The target is YedF, a sulfurtransferase-like selenium metabolism protein from Clostridium gasigenes; the sequence here may cover just one domain. The site centres on a helix near its N-terminus, with the preceding loop and a helix near the C-terminus alongside.

Target sequence: MKNINCRELSTPQLAVEVIEEKIKAANNNKNDLTIVVASNLLGEGDSNLGELLMKSYIYSLSESVNLPDNLIFINSGVKLTCQGSKVIDSLTSMKEKGVNILDCGTCLDFYGLKEKLLVGDVGNMYLIVQLMNESKNTIKI

Starting binder, 88 residues in three helices: GGPTPADMAAYERAAPQILAMGGNDDLKLKTILKAVLDVERELKEELRAGAKDPRQTREKILTVKVIKKRVKERLAAVIAAANAKLNQ

Co-folded model of the target and the binder:
């Protein structure tokens, strides 16, 4: 209830108020889409086509008006967030738009990519499971 | 000049209000972090586009950055605690 304008808030309190309004809006719209990228290749078939399809998918996703709330990379999918990946610009764009980009820490360790991570936060399997189970829609690709 | 010690203290006092909304719940804290990142991006864009009160906008950004740091720290601690339970 913010219809009383006789009292002025300090600048820190104005920032808090704006954040609180964003949290309320986020709860009303409910973050309901999580996408799990479980491979660096899209689909199970020709690897050259799978690589091309994954690049096309990530680019098209980054241009979509309906972005996921969480974009989670596991297994060989973590290669897409690291040095040498052709999709870093698209992932960075999505991060700047507020997509929660999360990399499986165990997976990064397995591939020796921990020091080569360019985009995304390192997460654990508990957080990943929780995000997958509590999203209204979870898509694995 | 940058912010005074009193300014920094005021920015720090803003964080508990936001942290209380998330408690120790990973999903609530992630929602809060997303909201904080959205606000930071919007304020930076306002400043770049020619904010009418650039000093106030910069102070808001500084406050939001303090809040962001504290939310990230709480989220990391919650994740670490969950990992410790897994390994017992």
């Amino acid at each position: 209830m913010k219809n009383i304008n006789c009292r002025e808030l300090s600048t820190p309190q104005l920032a808090v108020e704006v954040i609180e309004e964003k949290i309320k809006a986020a709860n009303n719209n409910k973050n309901d889409l999580t996408i799990v990228v479980a491979s660096n290749l899209l689909g199970e078939g020709d690897s050259n086509l799978g690589e091309l399809l994954m690049k096309s998918y990530i680019y098209s996703l980054s241009e979509s008006v309906n972005l996921p709330d969480n974009l989670i990379f596991i297994n060989s999918g973590v290669k897409l967030t690291c040095q040498g990946s052709k999709v870093i610009d698209s992932l960075t764009s999505m991060k700047e738009k507020g997509v929660n980009i999360l990399d499986c820490g165990t997976c990064l360790d397995f591939y020796g990519l921990k020091e080569k991570l360019l985009v995304g936060d390192v997460g654990n399997m508990y957080l990943i499971v929780q995000l997958m189970n509590e999203s209204k829609n979870t898509i694995k690709i | 000049g940058g912010p005074t010690p009193a300014d920094m203290a005021a920015y720090e006092r803003a964080a508990p209000q936001i942290l209380a909304m998330g408690g120790n719940d990973d999903l609530k804290l992630k929602t809060i972090l997303k909201a904080v990142l959205d606000v930071e991006r919007e304020l930076k864009e306002e400043l770049r586009a020619g904010a009418k009160d650039p000093r106030q906008t910069r102070e808001k950004i500084l406050t939001v950055k303090v809040i962001k740091k504290r939310v990230k720290e709480r989220l990391a601690a919650v994740i670490a605690a969950a990992n410790a339970k897994l390994n017992q």

At the start, all three binder helices meet the target's central site helix, around its Ile19 and Ile23. Every structure and binding outcome here is a computer prediction, not a measurement. Each step makes two swaps in the working design, the best binder so far. Swapped residues always belong to the binder, and target residues are marked as such.

Step 1 puts arginine in place of Lys30, which hydrogen-bonds to target Asn100, and aspartate in place of Glu59, which rests on target Thr11. Binding-wise, the variant is predicted to be much improved, and it becomes the working design. Arg30 hydrogen-bonds to the backbone of target Val122 and lies against target Leu127, while Asp59 keeps the old contact. Binder Gln17 gains a hydrogen bond to target Glu20. Arginine's broad, flat tip may suit its new surroundings, but either swap could be responsible.

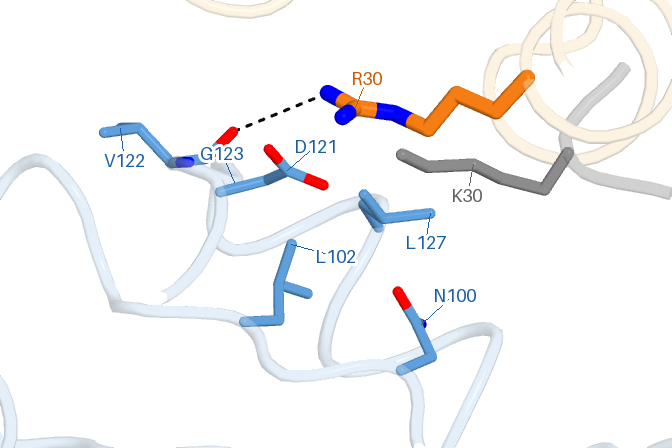
Arginine in place of Lys30 near target Asn100, Val122 and Leu127, with the old side chain gray, the new one orange and target residues blue. Each close-up shows one of several predicted models, with close polar atoms joined by dashes; some don't hold up in repeat predictions, and the text doesn't count them.

Step 2 puts methionine in place of Ile18, which touches target Val16 and Ile19, and serine in place of Leu86, which covers target Asn124, Met125 and Tyr126. With these swaps, the target is expected to find the binder a far looser partner. Met18 retains only target Ile19, and Ser86 has no lasting contact. Thinner hydrophobic packing on both patches is the likely cost.

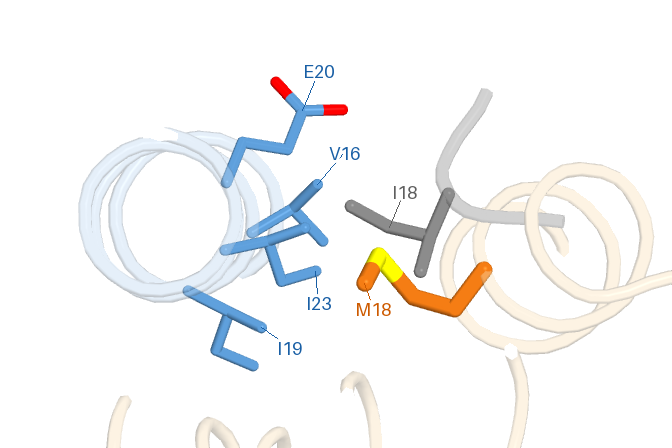
Methionine in place of Ile18, beside target Val16 and Ile19.

Step 3 tries glutamate in place of Asp26, which leans on target Leu127, and glutamine in place of Lys28, which has no stable target contact. Modelling suggests essentially unchanged binding, so the working design stays. Glu26 keeps its contact and Gln28 grazes target Asn27. Binder Arg30 loses its hydrogen bond to the target backbone, which hints that this bond is dispensable.

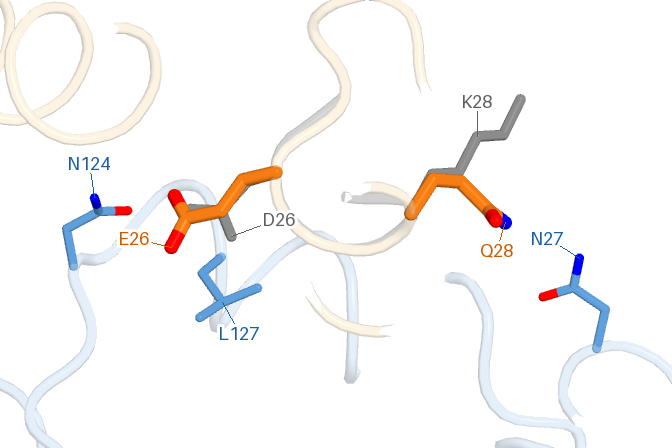
Glutamate in place of Asp26 and glutamine in place of Lys28, with target Asn27, Asn124 and Leu127.

Step 4 puts lysine in place of Leu27, which sits against target Leu127, Gln130 and Leu131, and arginine in place of Lys60, which meets target Leu14 and Ala15. Predicted binding is severely impaired. Lys27 leaves its patch for a salt bridge with target Asp32, and Arg60 moves to target Thr11. The new charge pair probably cannot repay the lost nonpolar contact.

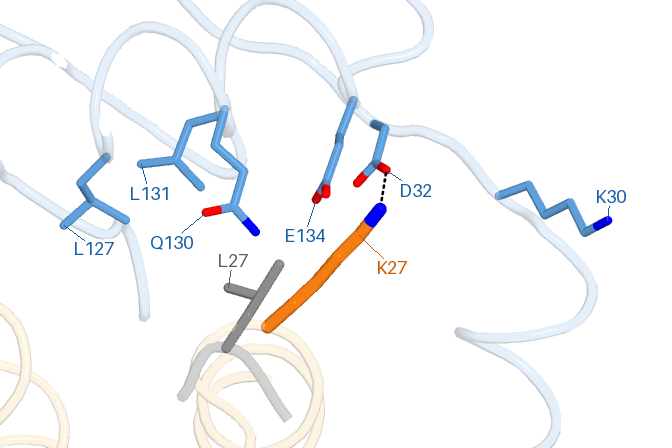
Lysine in place of Leu27, with target Asp32, Leu127, Gln130 and Leu131.

Step 5 brings isoleucine in place of Asp26, next to target Leu127, and asparagine in place of Gln56, next to target Thr11. The modelled result is a much looser partner for the target. Ile26 keeps its neighbour, and Asn56 now hydrogen-bonds to target Thr11. Binder Arg30 loses its hydrogen bond, but that was tolerated in step 3, so the contacts leave this drop unexplained.

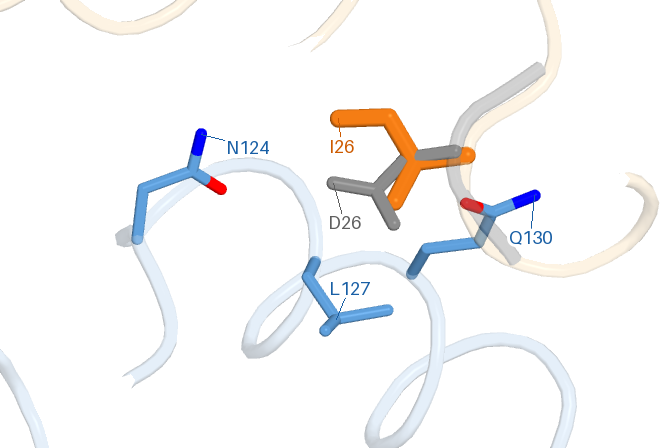
Isoleucine in place of Asp26, near target Asn124, Leu127 and Gln130.

Step 6 puts arginine in place of Lys28, which holds no lasting contact, and asparagine in place of Thr63, which touches target Pro12 and Ala15. The calculation suggests better binding, and both swaps enter the working design. Asn63 lies against target Leu14 and hydrogen-bonds to the backbone of target Ala15, while Arg28 remains unengaged. Binder Asp7, Tyr11 and Gln56 gain contacts along target Pro12 to Leu14, as those with target Thr11 lapse. The amide plausibly helps seat this loop by pairing with its main chain, though it is not tested alone.

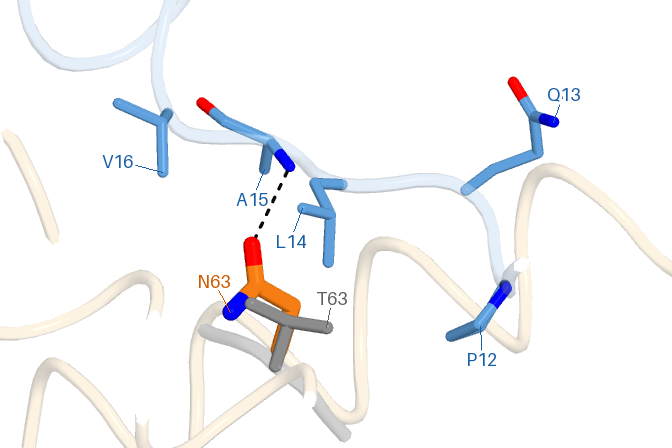
Asparagine in place of Thr63, along target Pro12 to Val16.

Step 7 tries aspartate in place of Tyr11, which covers target Pro12 and Leu14, and glutamine in place of Ala35, which tucks against target Lys22 and Ile23. In predicted binding, this variant is greatly impaired. It cannot be placed reliably on the target, so its contacts are unknown. Losing the ring or crowding the alanine's small space could each be to blame.

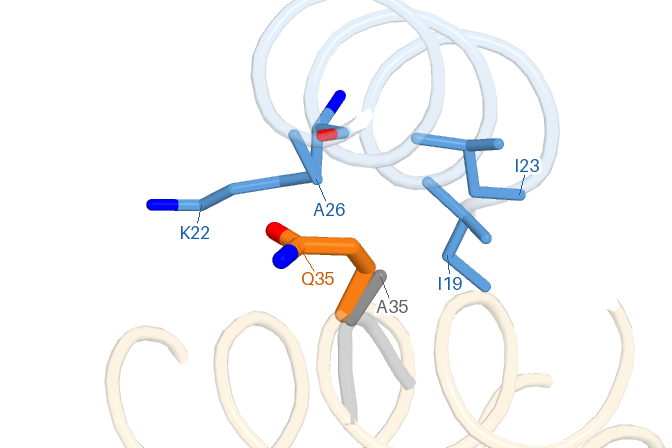
Glutamine in place of Ala35, overlaid on the earlier design's pose, with target Ile19, Lys22, Ile23 and Ala26.

Step 8 puts glutamate in place of Tyr11, again at target Pro12 and Leu14, and lysine in place of Arg55, which lies against target Arg7 despite their shared charge. The target is predicted to find this a looser partner. Glu11 reaches only target Pro12, and Lys55 has no settled contact. A carboxylate seems a poor substitute for a ring over nonpolar side chains, although the lysine may contribute.

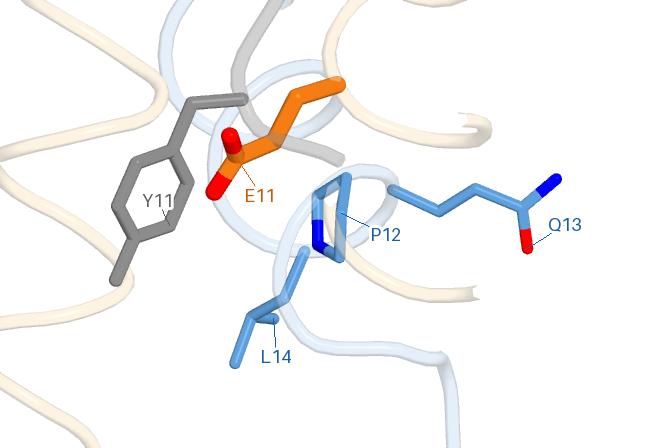
Glutamate in place of Tyr11, beside target Pro12, Gln13 and Leu14.

Step 9 introduces tyrosine in place of Ile18, now among target Val16, Ile19, Glu20 and Ile23, and phenylalanine in place of Leu27, on target Leu127, Gln130 and Leu131. Modelling points to far poorer binding. No trustworthy arrangement of the complex emerges. One or both rigid rings may be too bulky for surfaces that fit branched aliphatic side chains.

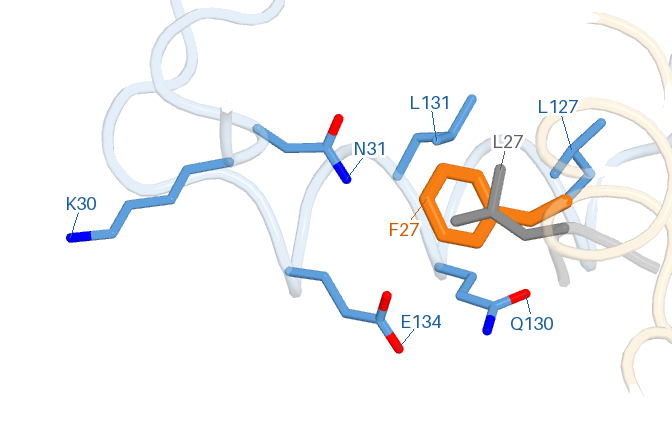
Phenylalanine in place of Leu27, with target Leu127, Gln130 and Leu131.

Step 10 puts histidine in place of Met21, which spans target Glu20 and Ile23, and leucine in place of Ala35, against target Lys22 and Ile23. Computed binding is heavily impaired. The binder shifts on the target, and neither new residue keeps a stable contact. Leucine may wedge the helices apart, while histidine lacks methionine's flexible, greasy reach.

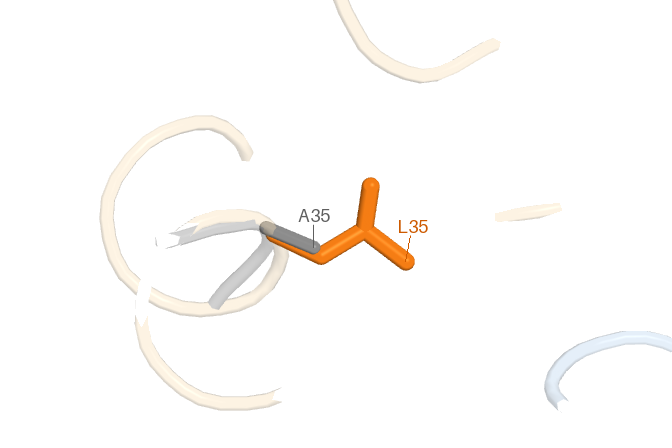
Leucine in place of Ala35, with the old binder overlaid on the new pose and no target residue near enough to draw.

Step 11 tries glutamate in place of Asp25, which hydrogen-bonds to target Gln130, and methionine in place of Val39, which nestles among target Val18, Ile19 and Lys22. Built this way, the binder is expected to be a far looser partner. Its position is too uncertain to read contacts from. Both swaps add length, which may upset a close fit.

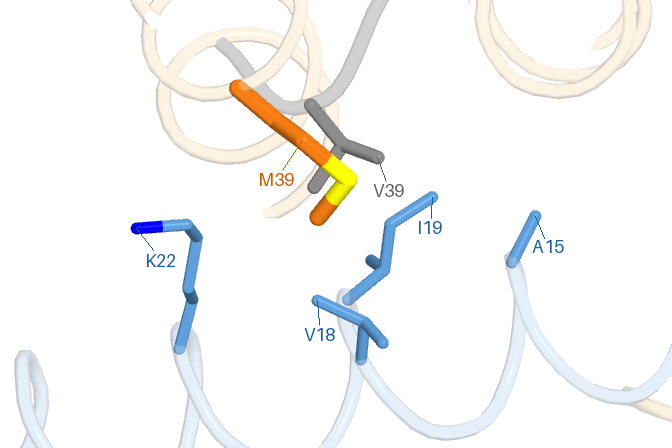
Methionine in place of Val39, with target Ala15, Val18, Ile19 and Lys22.

Step 12 puts leucine in place of Ile18, amid target Val16, Ile19, Glu20 and Ile23, and threonine in place of Asp26, on target Leu127. The prediction is for much poorer binding, again without a dependable placement. Binder position 18 may need isoleucine's exact shape. Alternatively, position 26 may dislike branching near the backbone, a feature of both threonine and the isoleucine of step 5 that tends to weaken helices.

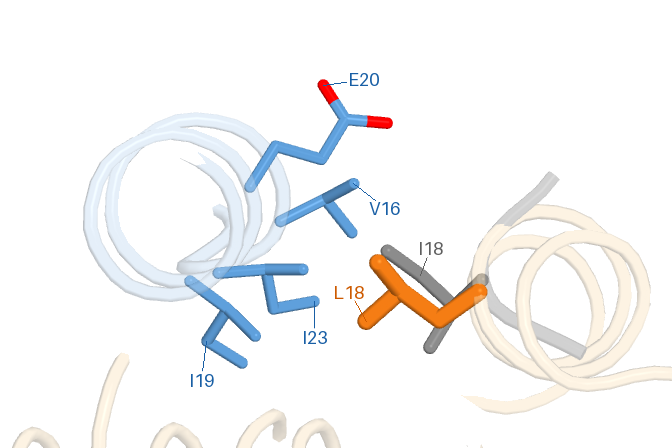
Leucine in place of Ile18, with target Val16, Ile19, Glu20 and Ile23.

Step 13 pairs glutamate in place of Asp26, on target Leu127, with aspartate in place of Glu42, which forms a salt bridge with target Lys22. Binding-wise, the variant is modelled as impaired. Glu26 adds a hydrogen bond to target Asn124, and Asp42 keeps the bridge, though binder Leu86 slips off target Met125. Since Glu26 was tolerated in step 3, suspicion falls on the shorter reach of Asp42, but the contacts give no clear explanation.

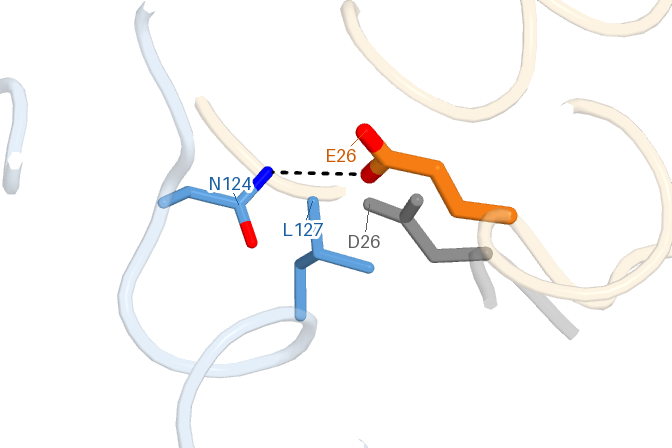
Glutamate in place of Asp26, near target Asn124 and Leu127.

Step 14 puts leucine in place of both Ile32, which touches target Ile23, and Ala82, which touches target Tyr126. The target is predicted to hold this binder far more loosely. Both leucines keep those partners, yet binder Ile18 loses target Ile23 and binder Leu86 loses target Met125. The altered shapes probably nudge their neighbours out of position.

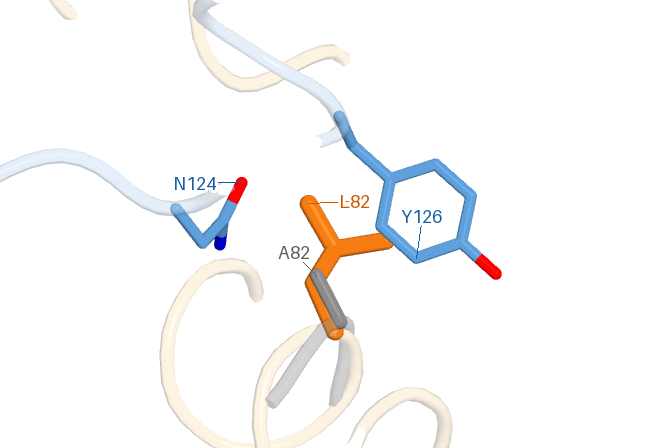
Leucine in place of Ala82, beside target Asn124 and Tyr126.

Step 15 puts glutamate in place of both Asp26, on target Leu127, and Asp59, which now forms a salt bridge with target Arg7 and touches target Pro12 and Gln13. The calculation suggests poorer binding. Glu26 again hydrogen-bonds to target Asn124, but Glu59 finds no steady partner. Together with step 1, this suggests that the shorter acid fits better beside the target loop.

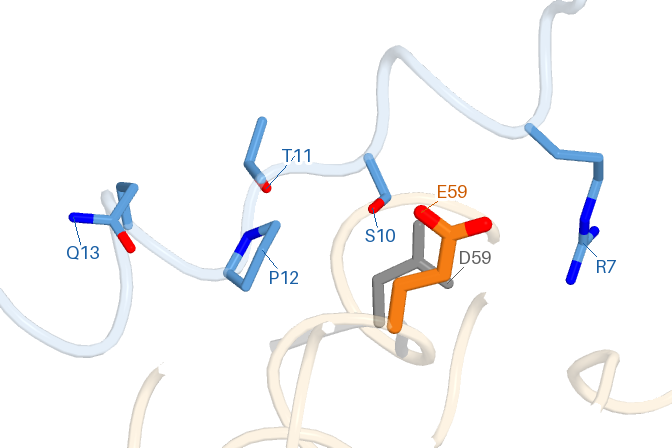
Glutamate in place of Asp59, with target Arg7, Pro12 and Gln13.

Step 16 tries alanine in place of Tyr11, over target Pro12 and Leu14, and asparagine in place of Glu42, the salt-bridge partner of target Lys22. Predicted binding is sharply impaired. Ala11 only brushes target Pro12, and Asn42 scarcely reaches target Lys22. Binder Ala14 picks up contact with that proline, apparently too little to offset losing both a ring and a charge pair.

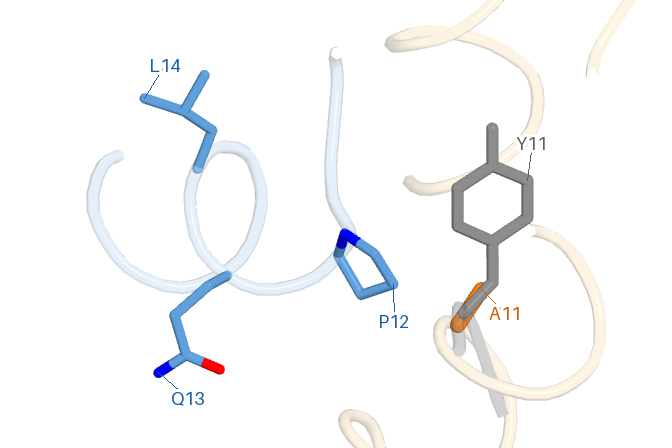
Alanine in place of Tyr11, with target Pro12, Gln13 and Leu14.

Step 17 puts threonine in place of Arg55, against target Arg7, and tryptophan in place of Ala82, against target Tyr126. These swaps are expected to give the target a much looser partner. Thr55 falls out of contact. Trp82 reaches target Asn124 and Tyr126, but binder Asn83 loses its hydrogen bond to the former, and binder Leu86 leaves target Met125 and Tyr126. The large ring may displace more than it supplies.

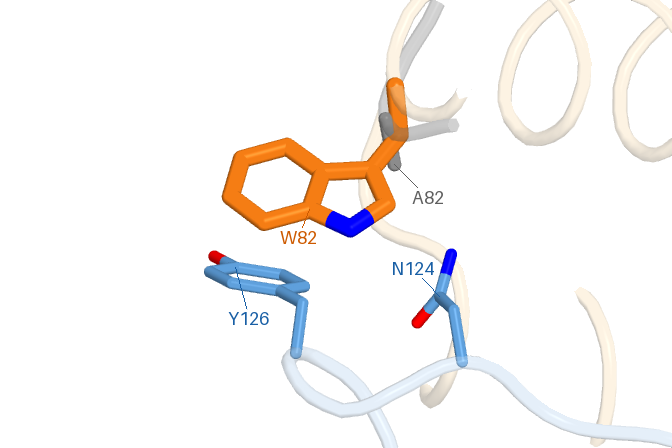
Tryptophan in place of Ala82, beside target Asn124 and Tyr126.

Step 18 brings methionine in place of Gln17, on target Val16, and tyrosine in place of Asp59, which engages target Arg7, Pro12 and Gln13. Modelling indicates far poorer binding. Met17 only skims its neighbour, Tyr59 makes no lasting contact, and binder Asp7 and Tyr11 lose contacts with the target loop. Trading the salt bridge for a bulky ring plausibly unsettles that region.

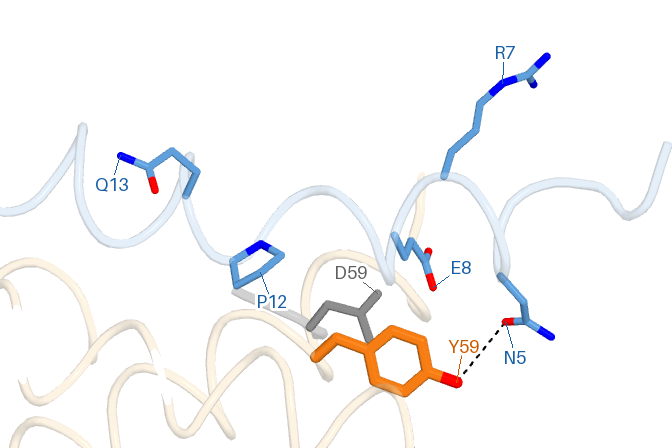
Tyrosine in place of Asp59, with target Arg7, Pro12 and Gln13.

Step 19 puts methionine in place of Arg55, beside target Arg7, and tyrosine in place of Lys85, on target Tyr126. Computed binding is strongly impaired. Met55 disengages, Tyr85 keeps its contact, and binder Leu86 loses target Met125. Removing a like-charge pairing might seem helpful, but arginines can stack, and every replacement tried for Arg55 loses that contact. Each comes with a second swap, so the cause remains uncertain.

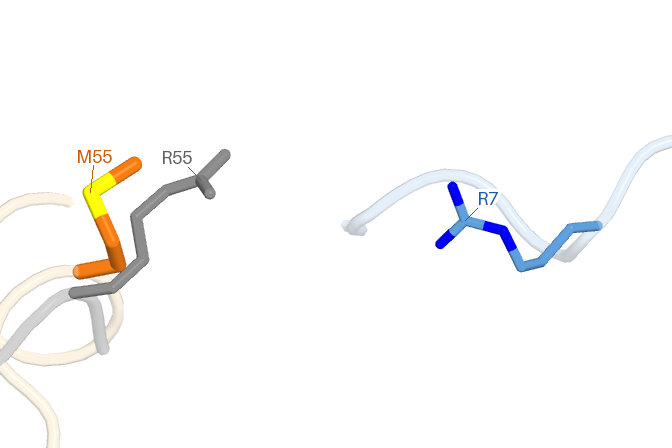
Methionine in place of Arg55, near target Arg7.

The best design overall is the one from step 6, predicted to bind far better than the start. It carries arginine in place of Lys28 and of Lys30, aspartate in place of Glu59, and asparagine in place of Thr63.

Final sequence: GGPTPADMAAYERAAPQILAMGGNDDLRLRTILKAVLDVERELKEELRAGAKDPRQTRDKILNVKVIKKRVKERLAAVIAAANAKLNQ

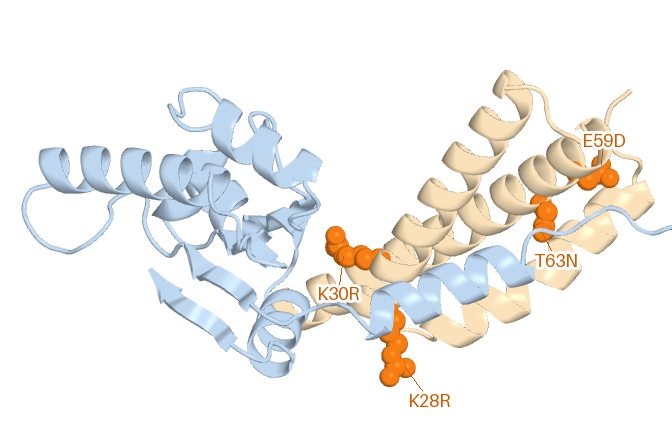
The final complex, with the target pale blue, the binder pale orange and the side chains changed from the start as orange spheres.

For this target, the predictions favor a close-fitting nonpolar core around its Ile19 and Ile23, supplied by binder Ile18, Met21, Ile32, Ala35, Val36, Val39 and Ile67. On the target's C-terminal helix, they favor leucines at binder positions 27 and 86, with arginine at 30, a small residue at 82 and an acid at 26. Along the target loop, they favor a ring at binder position 11 and an amide at 63 that can reach the backbone. Two salt bridges complete the interface: a short acid at binder position 59 for target Arg7, with binder Arg55 alongside, and a longer acid at binder position 42 for target Lys22.

Because the swaps come in pairs, each single-position preference is an inference. Taken together, the predictions argue against enlarging binder Ala35, Val39 or Ala82, reshaping binder Ile18, or putting polar or charged side chains at binder positions 11, 27 and 86. They favor new contacts that leave the surrounding hydrophobic packing intact.